Tuning a minibinder against a Lacticaseibacillus oxidoreductase-like protein

The target is a Gfo/Idh/MocA-like oxidoreductase N-terminal domain-containing protein from Lacticaseibacillus, possibly just one domain of it: MLNLALIGIDANTDNVLAAIREDGRYFVNAAYADTFECNVQFSMKHEIDSIYMQVRPLLKRTDIDVVYVASTVPHVQSVVLKALRAGKTVLIADNVPNLPEHGDLIRVAHNDREALAEELTIVANALTEPLAFDFDPVI

The starting design is a 78-residue minibinder: DEELRQLFEDSLGVLLAFMKKNGMSDKKIAAHKADGMRKGAEIMGDPSLTEDDKQAKLNAVLNSLTPALKAQAAKAAQ

Structure prediction before any mutation:
């Protein structure tokens, strides 16, 4: 079971959660949103265990494997970079420009349901199989 | 620092407001508020804690309240 956190809540978040539930390999256990009221309401609706008033302590959890980053997050590219530096795989909202270099650690949460399900499968396979870590030619 | 304390107290207030909206008694809400404020002050005043530790511990205080809120919401939903 892979642990996933929400960073931001947008119009696509309910679709992402539905796709996650259909995959069955993910557990959404944490959320951050810019308004704490929205965060509480959303966590009650979707039974999310932990709510965060700040992004930093969420990203420092070593038990979180994947983060969804909403397009509405202020400084979204910086948040994506911080998540990558914290060792997370990032599902990023569609149409976010200027993403940092990432290898396969950034995947797009497509609006299309079938495409999103495929991305979730790719992420889950990558995180539950031994990495084919051929080498690290660049740090 | 004062910004982190204020953020915590505001966030606690939001949780308490949701508890009230879902029918929790004023007596239970006051107990949760007193407990949360006491734990928050203890964390903010502990010189052995780094800023990261304070952030993590304050979030843990908030999350210690979410089971009670969810239980109250389940009762309200019937």
């Amino acid at each position: 079971m892979l642990n996933l956190a929400l960073i931001g809540i947008d119009a696509n978040t309910d679709n992402v959660l539905a796709a996650i539930r259909e995959d069955g390999r993910y557990f959404v256990n944490a959320a951050y949103a810019d308004t704490f009221e929205c965060n509480v309401q959303f966590s009650m609706k979707h039974e999310i265990d932990s709510i965060y008033m700040q992004v930093r302590p969420l990203l420092k959890r070593t038990d979180i494997d994947v983060v969804y980053v909403a397009s509405t997050v202020p400084h979204v590219q910086s948040v994506v970079l911080k998540a990558l530096r914290a060792g997370k795989t990032v599902l990023i909202a569609d149409n976010v420009p200027n993403l940092p270099e990432h290898g396969d650690l950034i995947r797009v949460a497509h609006n299309d349901r079938e495409a999103l399900a495929e991305e979730l499968t790719i992420v889950a396979n990558a995180l539950t199989e031994p990495l084919a870590f051929d080498f690290d030619p660049v740090i | 620092d004062e910004e982190l304390r204020q953020l915590f107290e505001d966030s606690l207030g939001v949780l308490l407001a949701f508890m009230k909206k879902n029918g929790m008694s004023d007596k239970k809400i006051a107990a949760h508020k007193a407990d949360g404020m006491r734990k928050g002050a203890e964390i903010m005043g502990d010189p052995s804690l780094t800023e990261d530790d304070k952030q993590a511990k304050l979030n843990a205080v908030l999350n210690s309240l979410t089971p009670a809120l969810k239980a109250q919401a389940a009762k309200a939903a019937q």

The site combines a helical face of the target (F36, E37, V40, Q41, M44), a strand with its flanking loops (I48 through Q54), and a helical stretch carrying R56, P57 and K60. Binder helix 1 lays L7 and F8 against target M53, and V14, L15 and F18 against the helical face. Binder helix 3 starts with D52 beside the target's positive R56 and K60, follows the strand, and reaches target M44 with L69.

All structures and binding effects here are computed, not measured, and may be mistaken. Each variant is built on the current lead, initially the starting design, and its substitutions are kept only if predicted binding improves.

As long as V14R+A56L is included, the binder is predicted to fall far short of the current lead. V14, on helix 1, rests against target F36 and E37, while A56, on helix 3, only grazes target P57. The variant cannot be placed reliably on the target. A long, charged arginine may fit poorly beside the target's phenylalanine, though either substitution could be responsible.

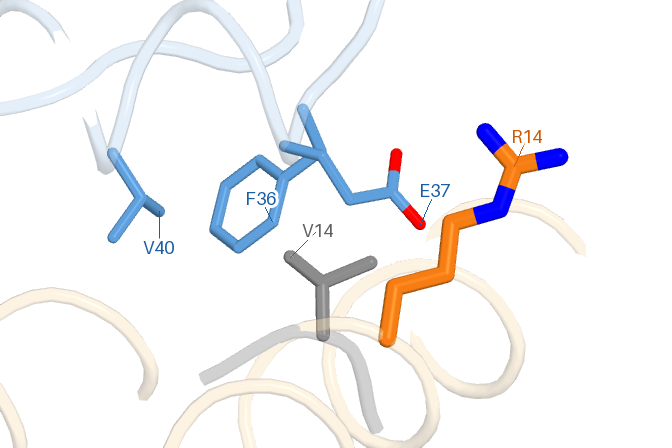
V14R beside target F36, E37 and V40, with the old side chain gray, the new one orange and target residues blue. Here and below, any dashes link polar atoms that lie close in one sampled model; the discussion ignores those that don't recur across predictions.

Put simply, V14N+Q55E makes the modelled binder stick much less tightly. Again there is no dependable bound structure. Asparagine puts a polar amide where valine meets target F36, and glutamate adds a charge where binder Q55, on helix 3, lies along target Q54 and P57. Two setbacks involving V14 suggest that its small, nonpolar side chain matters.

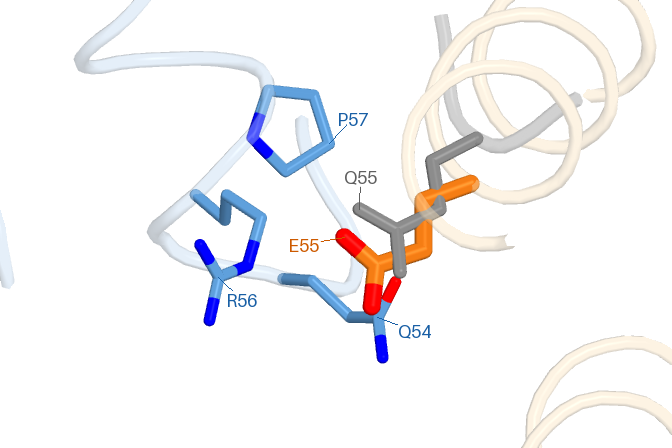
Q55E with target Q54, R56 and P57.

Scoring N22Y+Q55E suggests better binding, and this variant becomes the current lead. Binder E55 stays against target Q54 and P57, adding a hydrogen bond to Q54 and a salt bridge to target R56. On helix 1, N22 only brushes target M44, and Y22 finds no lasting partner. Elsewhere, binder K70 trades a hydrogen bond to the target's I48 backbone for a salt bridge to target D49, and binder N63 loses its packing against target I51. The new charge pairs may help, but neither substitution is isolated. Since Q55E is tolerated here, V14N probably caused the preceding loss.

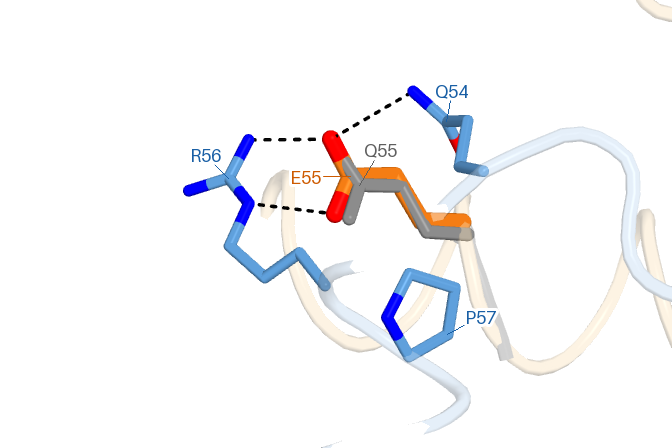
Q55E among target residues Q54, R56 and P57.

In the F18M+L62M variant, predicted recognition of the target is poorer than in the current lead. On helix 1, M18 keeps the phenylalanine's contacts with target V40 and Q41 and also reaches E37. On helix 3, position 62 shifts from target M53 to F36. Binder L58 also leaves M53, and the K70 salt bridge disappears. Flexible methionines may seat the helices less well than a ring and a branched chain do.

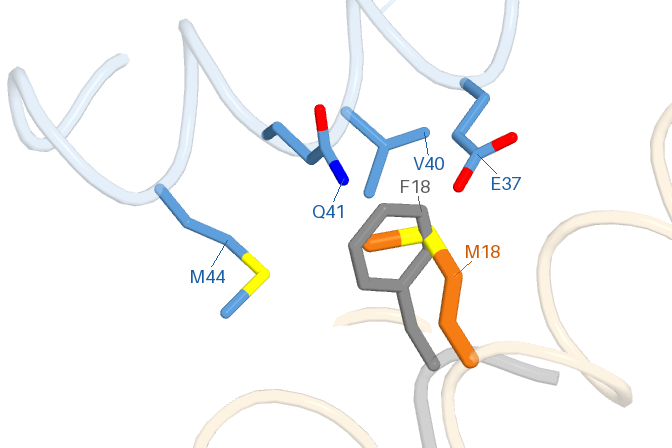
F18M with target E37, V40, Q41 and M44.

The L4F+K70Q variant, set against the current lead, is a weaker binder in the prediction. Binder L4 skims target M53 and Q54, whereas F4 settles against Q54. Binder Q70 still touches target M44 but, being neutral, cannot form lysine's salt bridge with target D49. Binder S11 and L58 also lose touch with target M53, so the cost could arise at either end of the interface.

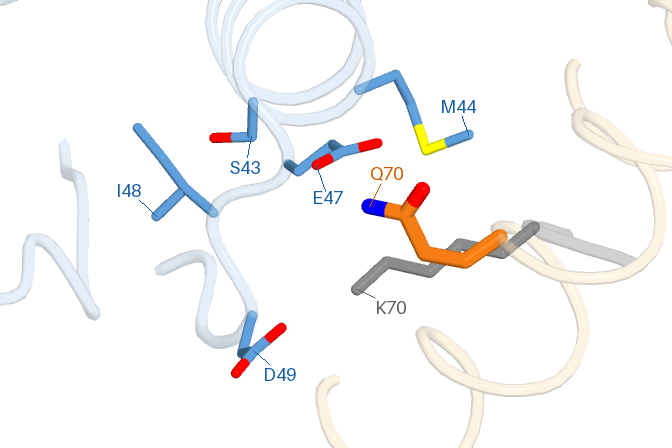
K70Q near target M44, E47 and D49.

The binder with N59H+A73V is predicted to roughly match the current lead, which stays. On helix 3, N59 lies against target Y52 and hydrogen-bonds to the backbone of target I51 and M53. Histidine keeps the M53 bond and spreads over target Y52, M53, Q54 and P57, perhaps making up for the lost bond with broader contact. Binder A73 hardly reaches target M44, and V73 has no regular partner.

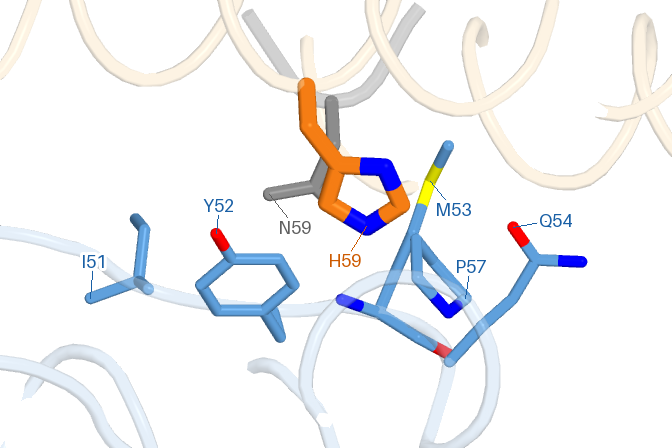
N59H alongside target I51, Y52, M53, Q54 and P57.

With L7V+F18L included, the binder is expected to underperform the current lead. Both helix 1 side chains shrink. V7 retains target M53 but no longer reaches Q54, while L18 meets target V40 and Q41 as phenylalanine does. Binder E55 also loses its hydrogen bond to target Q54. Hydrophobicity alone seems insufficient here, perhaps because the smaller residues fill the space less completely.

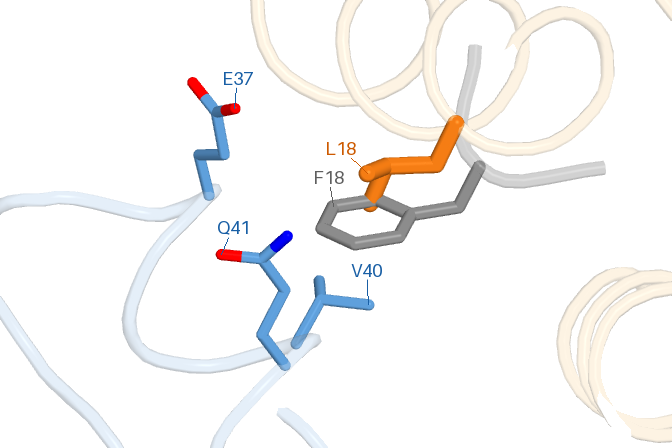
F18L with target E37, V40 and Q41.

Put simply, N59L+L69Y is predicted to loosen the binder's hold greatly. No trustworthy bound arrangement emerges. Leucine's side chain cannot make the hydrogen bonds that binder N59 forms with the backbone of target I51 and M53, and tyrosine adds bulk where binder L69 meets target M44. Either could unsettle helix 3.

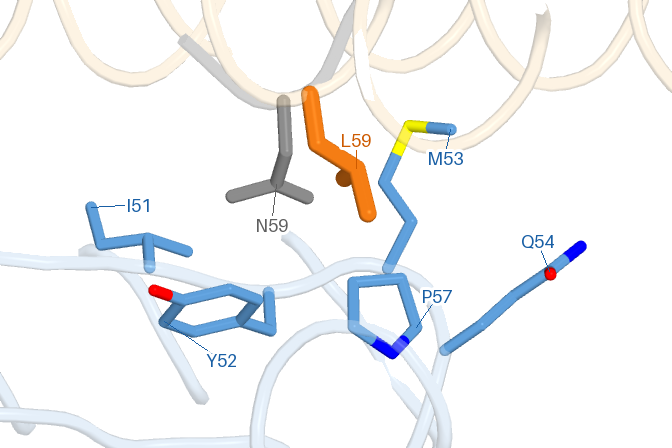
N59L beside target I51, Y52 and M53.

Scoring D53E+T66Y suggests far better binding, and both substitutions pass into the current lead. On helix 3, T66 touches only target I51. Y66 spans target M44, D49 and I51 and hydrogen-bonds to the backbone of target M44 and I48. Binder Y22 now also meets M44, as K70 leaves it. Binder position 53 has no persistent target contact before or after. Tyrosine is therefore the likelier contributor, though untested alone: its ring can bridge the target's helix and strand while its hydroxyl serves backbone polar groups.

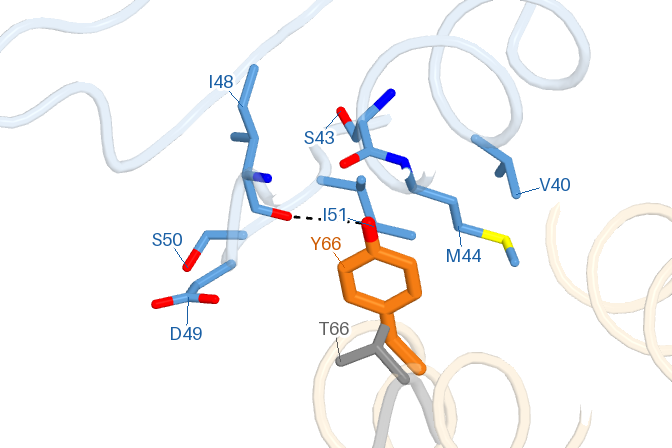
T66Y with target residues including M44, I48, D49 and I51.

In the D52S+E55Q variant, computed recognition is about equal to that of the current lead, so neither substitution is kept. Serine gives up binder D52's salt bridges to target R56 and K60 and scarcely reaches either. Binder Q55 remains against target Q54 and P57 without glutamate's hydrogen bond or salt bridge. These polar links may be worth little because water competes for them, which cautions against crediting the earlier gain to Q55E alone.

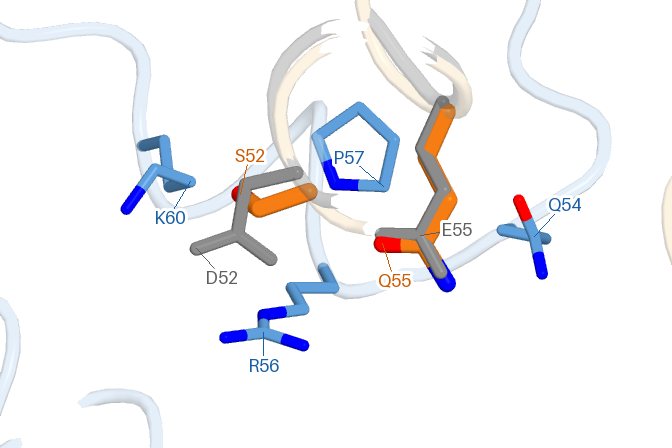
D52S and E55Q with target Q54, R56, P57 and K60.

The D52V+L62F variant, set against the current lead, is modelled as a weaker binder. V52 touches target R56 and K60 but cannot pair with their charges. F62 keeps leucine's contact with target M53 and adds F36, yet binder F8 and S11 both lose M53. Since the charge at position 52 appears dispensable, a plausible reading is that the larger ring crowds its helix 1 neighbors.

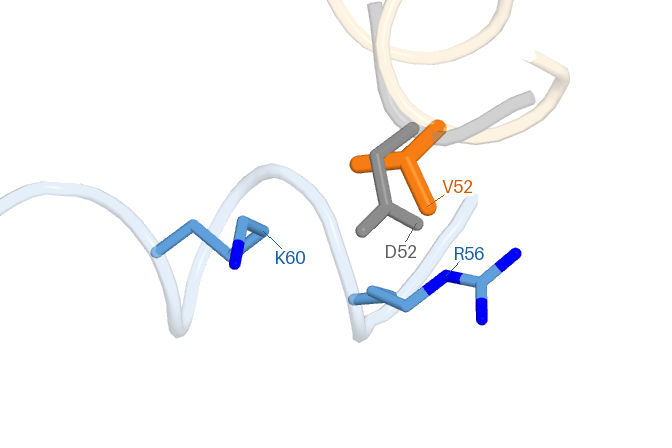
D52V beside target R56 and K60.

The binder with Y66I+L69M is predicted to underperform the current lead by a wide margin. I66 touches only target I51, giving up tyrosine's backbone hydrogen bonds and its reach to target M44 and D49. M69 retains target M44 and adds V40. The retreat to a threonine-like footprint supports a major role for Y66, although the methionine may also carry a cost.

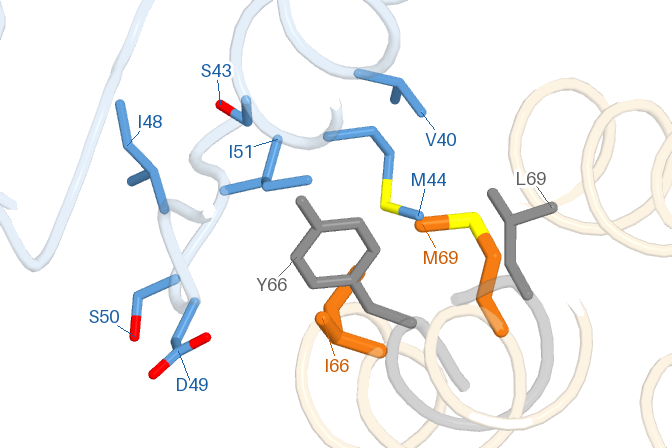
Y66I and L69M with target V40, M44, I48, D49 and I51.

As long as E55V+L69D is present, the binder is expected to trail the current lead badly. V55 still lies against target Q54 and P57, without glutamate's polar links. D69 abandons leucine's contact with target M44 and sits against target E47, bringing negative charges together, and binder K70 loses its salt bridge. Because position 55 has shed those links before without apparent harm, the aspartate is the stronger suspect.

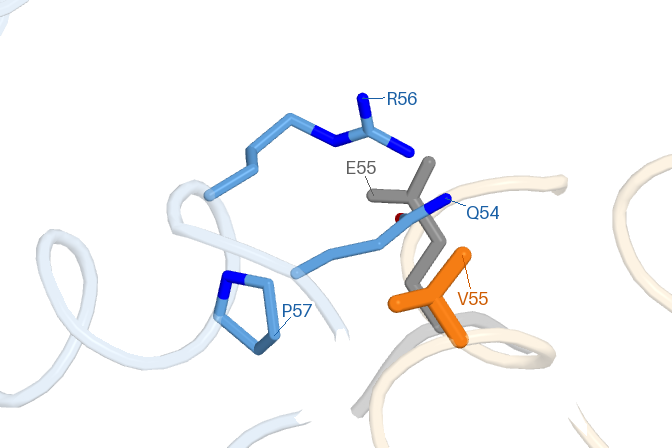
E55V with target Q54, R56 and P57.

Put simply, F18Q+L62K makes the predicted grip far weaker. In the current lead, F18 covers target E37 and V40, and L62 rests on target M53. The variant yields no credible complex to inspect. Burying an amide and a positive charge against largely nonpolar surfaces would probably strip them of water with little in return.

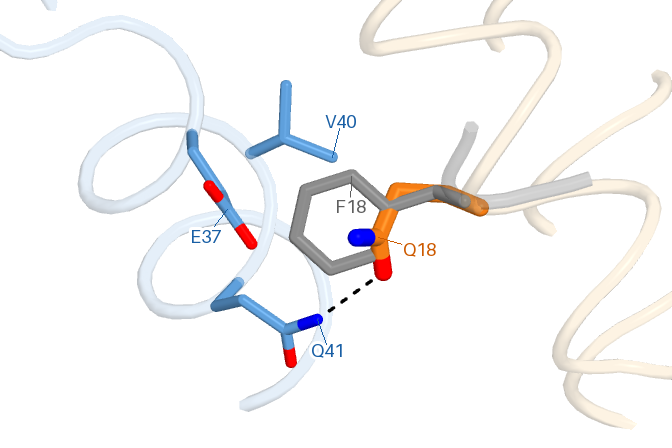
F18Q near target E37, V40 and Q41.

Scoring F18W+N63L suggests much poorer binding. On helix 3, L63 stays against target S50 and I51 but lacks asparagine's hydrogen bond to the I51 backbone. The bulkier W18 keeps target V40 and exchanges E37 for Q41, while binder L15 loses V40. An unsatisfied backbone group on the strand and disturbed packing on the helical face could both contribute.

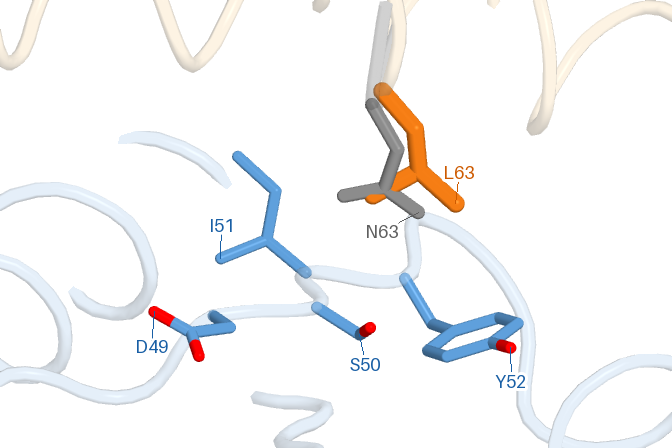
N63L alongside target D49, S50, I51 and Y52.

In the E55Q+L69Y variant, predicted recognition is far poorer than in the current lead. Q55 again drops the polar links to target Q54 and R56, a change tolerated alongside D52S. That points toward Y69, which touches target V40 as well as M44 while binder Y22 and Y66 both lose M44. The new ring appears to gain its place at its neighbors' expense.

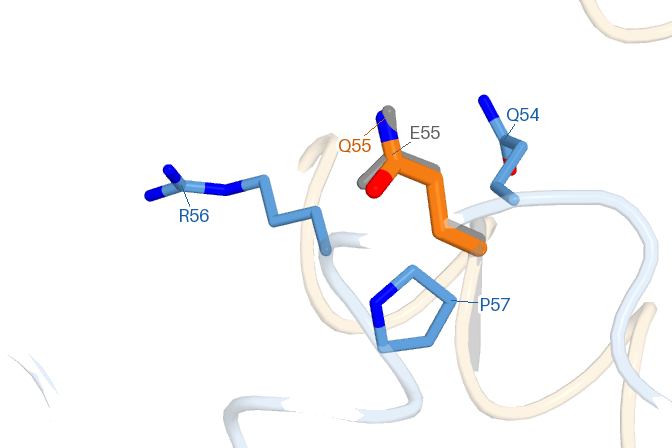
E55Q with target Q54, R56 and P57.

The L62H+K70L variant, set against the current lead, is computed to be a weaker binder. H62 still meets target M53, but offers a polar ring to a hydrophobic partner. L70 exchanges the salt bridge with target D49 for contact with target M44. Both variants that remove K70 fare worse, consistent with a useful charge pair, although neither isolates it.

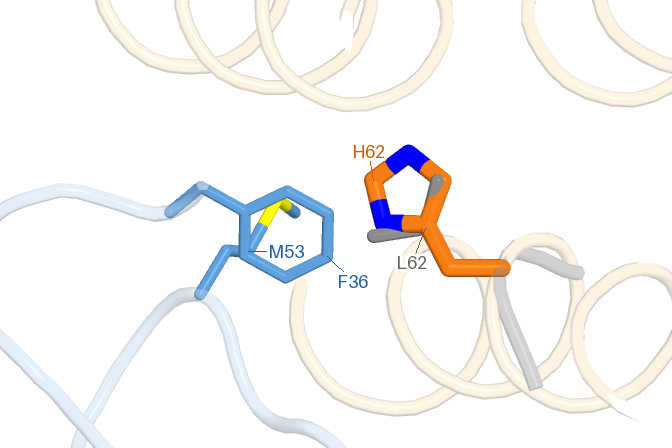
L62H with target F36 and M53.

The binder with L7E+N59Q is predicted to fall far below the current lead. E7 keeps leucine's contacts with target M53 and Q54 and hydrogen-bonds to Q54, while binder E55 loses its own bond there. Q59 reproduces asparagine's backbone bonds and its contact with target Y52. The contacts do not explain so large a loss, though a charge beside target M53 or strain in the longer glutamine might.

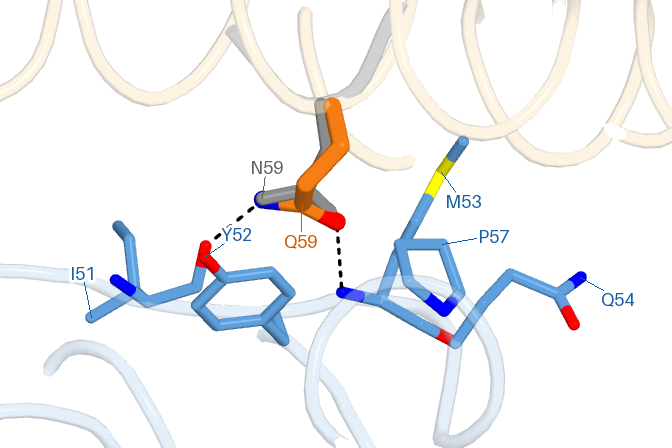
N59Q near target I51, Y52, M53 and Q54.

With S11N+L62V included, the binder is expected to underperform the current lead severely. On helix 1, N11 touches target F36 and M53 just as serine does, and V62 keeps target M53 while adding F36. However, binder L58 loses M53 and E55 loses its hydrogen bond. The partners change little, so the cause is uncertain. Asparagine may be too large for this spot, and valine is less favorable in a helix than leucine.

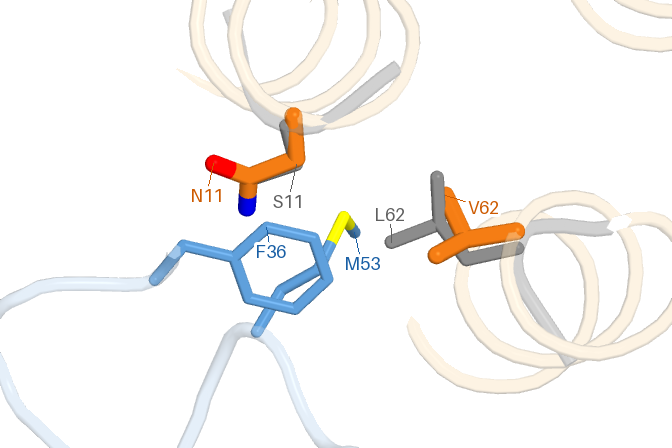
S11N and L62V with target F36 and M53.

The best design overall carries N22Y+D53E+Q55E+T66Y and is predicted to bind far better than the start, with a confidently modelled interface: DEELRQLFEDSLGVLLAFMKKYGMSDKKIAAHKADGMRKGAEIMGDPSLTEDEKEAKLNAVLNSLYPALKAQAAKAAQ

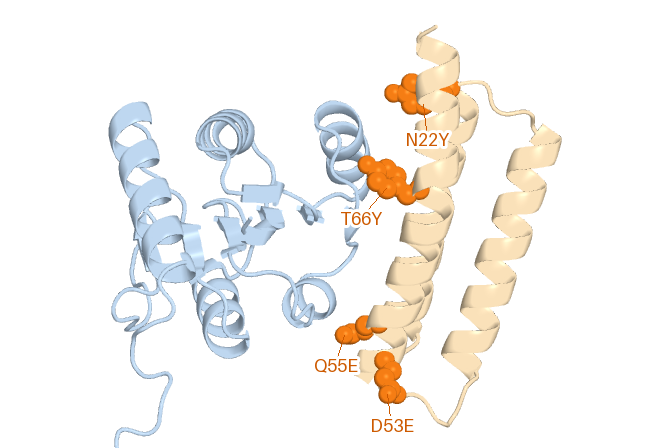
The final complex, with the target pale blue, the binder pale orange and side chains that differ from the start as orange spheres.

For this target, the predictions favor closely fitted, mostly hydrophobic side chains over target F36, V40, M44 and M53. On the binder, that means leucines at 7, 62 and 69, a small serine at 11, valine at 14 and phenylalanine at 18, supported by the untested F8, L15 and L58. Every replacement at 18, 62 or 69 accompanies a predicted loss, even when it is hydrophobic, so shape seems to matter as much as polarity. Because substitutions come in pairs, these preferences remain inferences.

Along the target's strand and adjoining loops, the predictions favor side chains that hydrogen-bond to the backbone: binder N59, where histidine also appears acceptable, N63, and especially Y66, which shares target M44 with binder Y22 and L69. A lysine at 70, facing target D49, looks worth keeping, whereas the acids at binder positions 52 and 55 appear negotiable. The changes to avoid are polar or charged replacements for the hydrophobic residues, an acid near target E47, and added bulk that wins a contact by displacing a neighbor.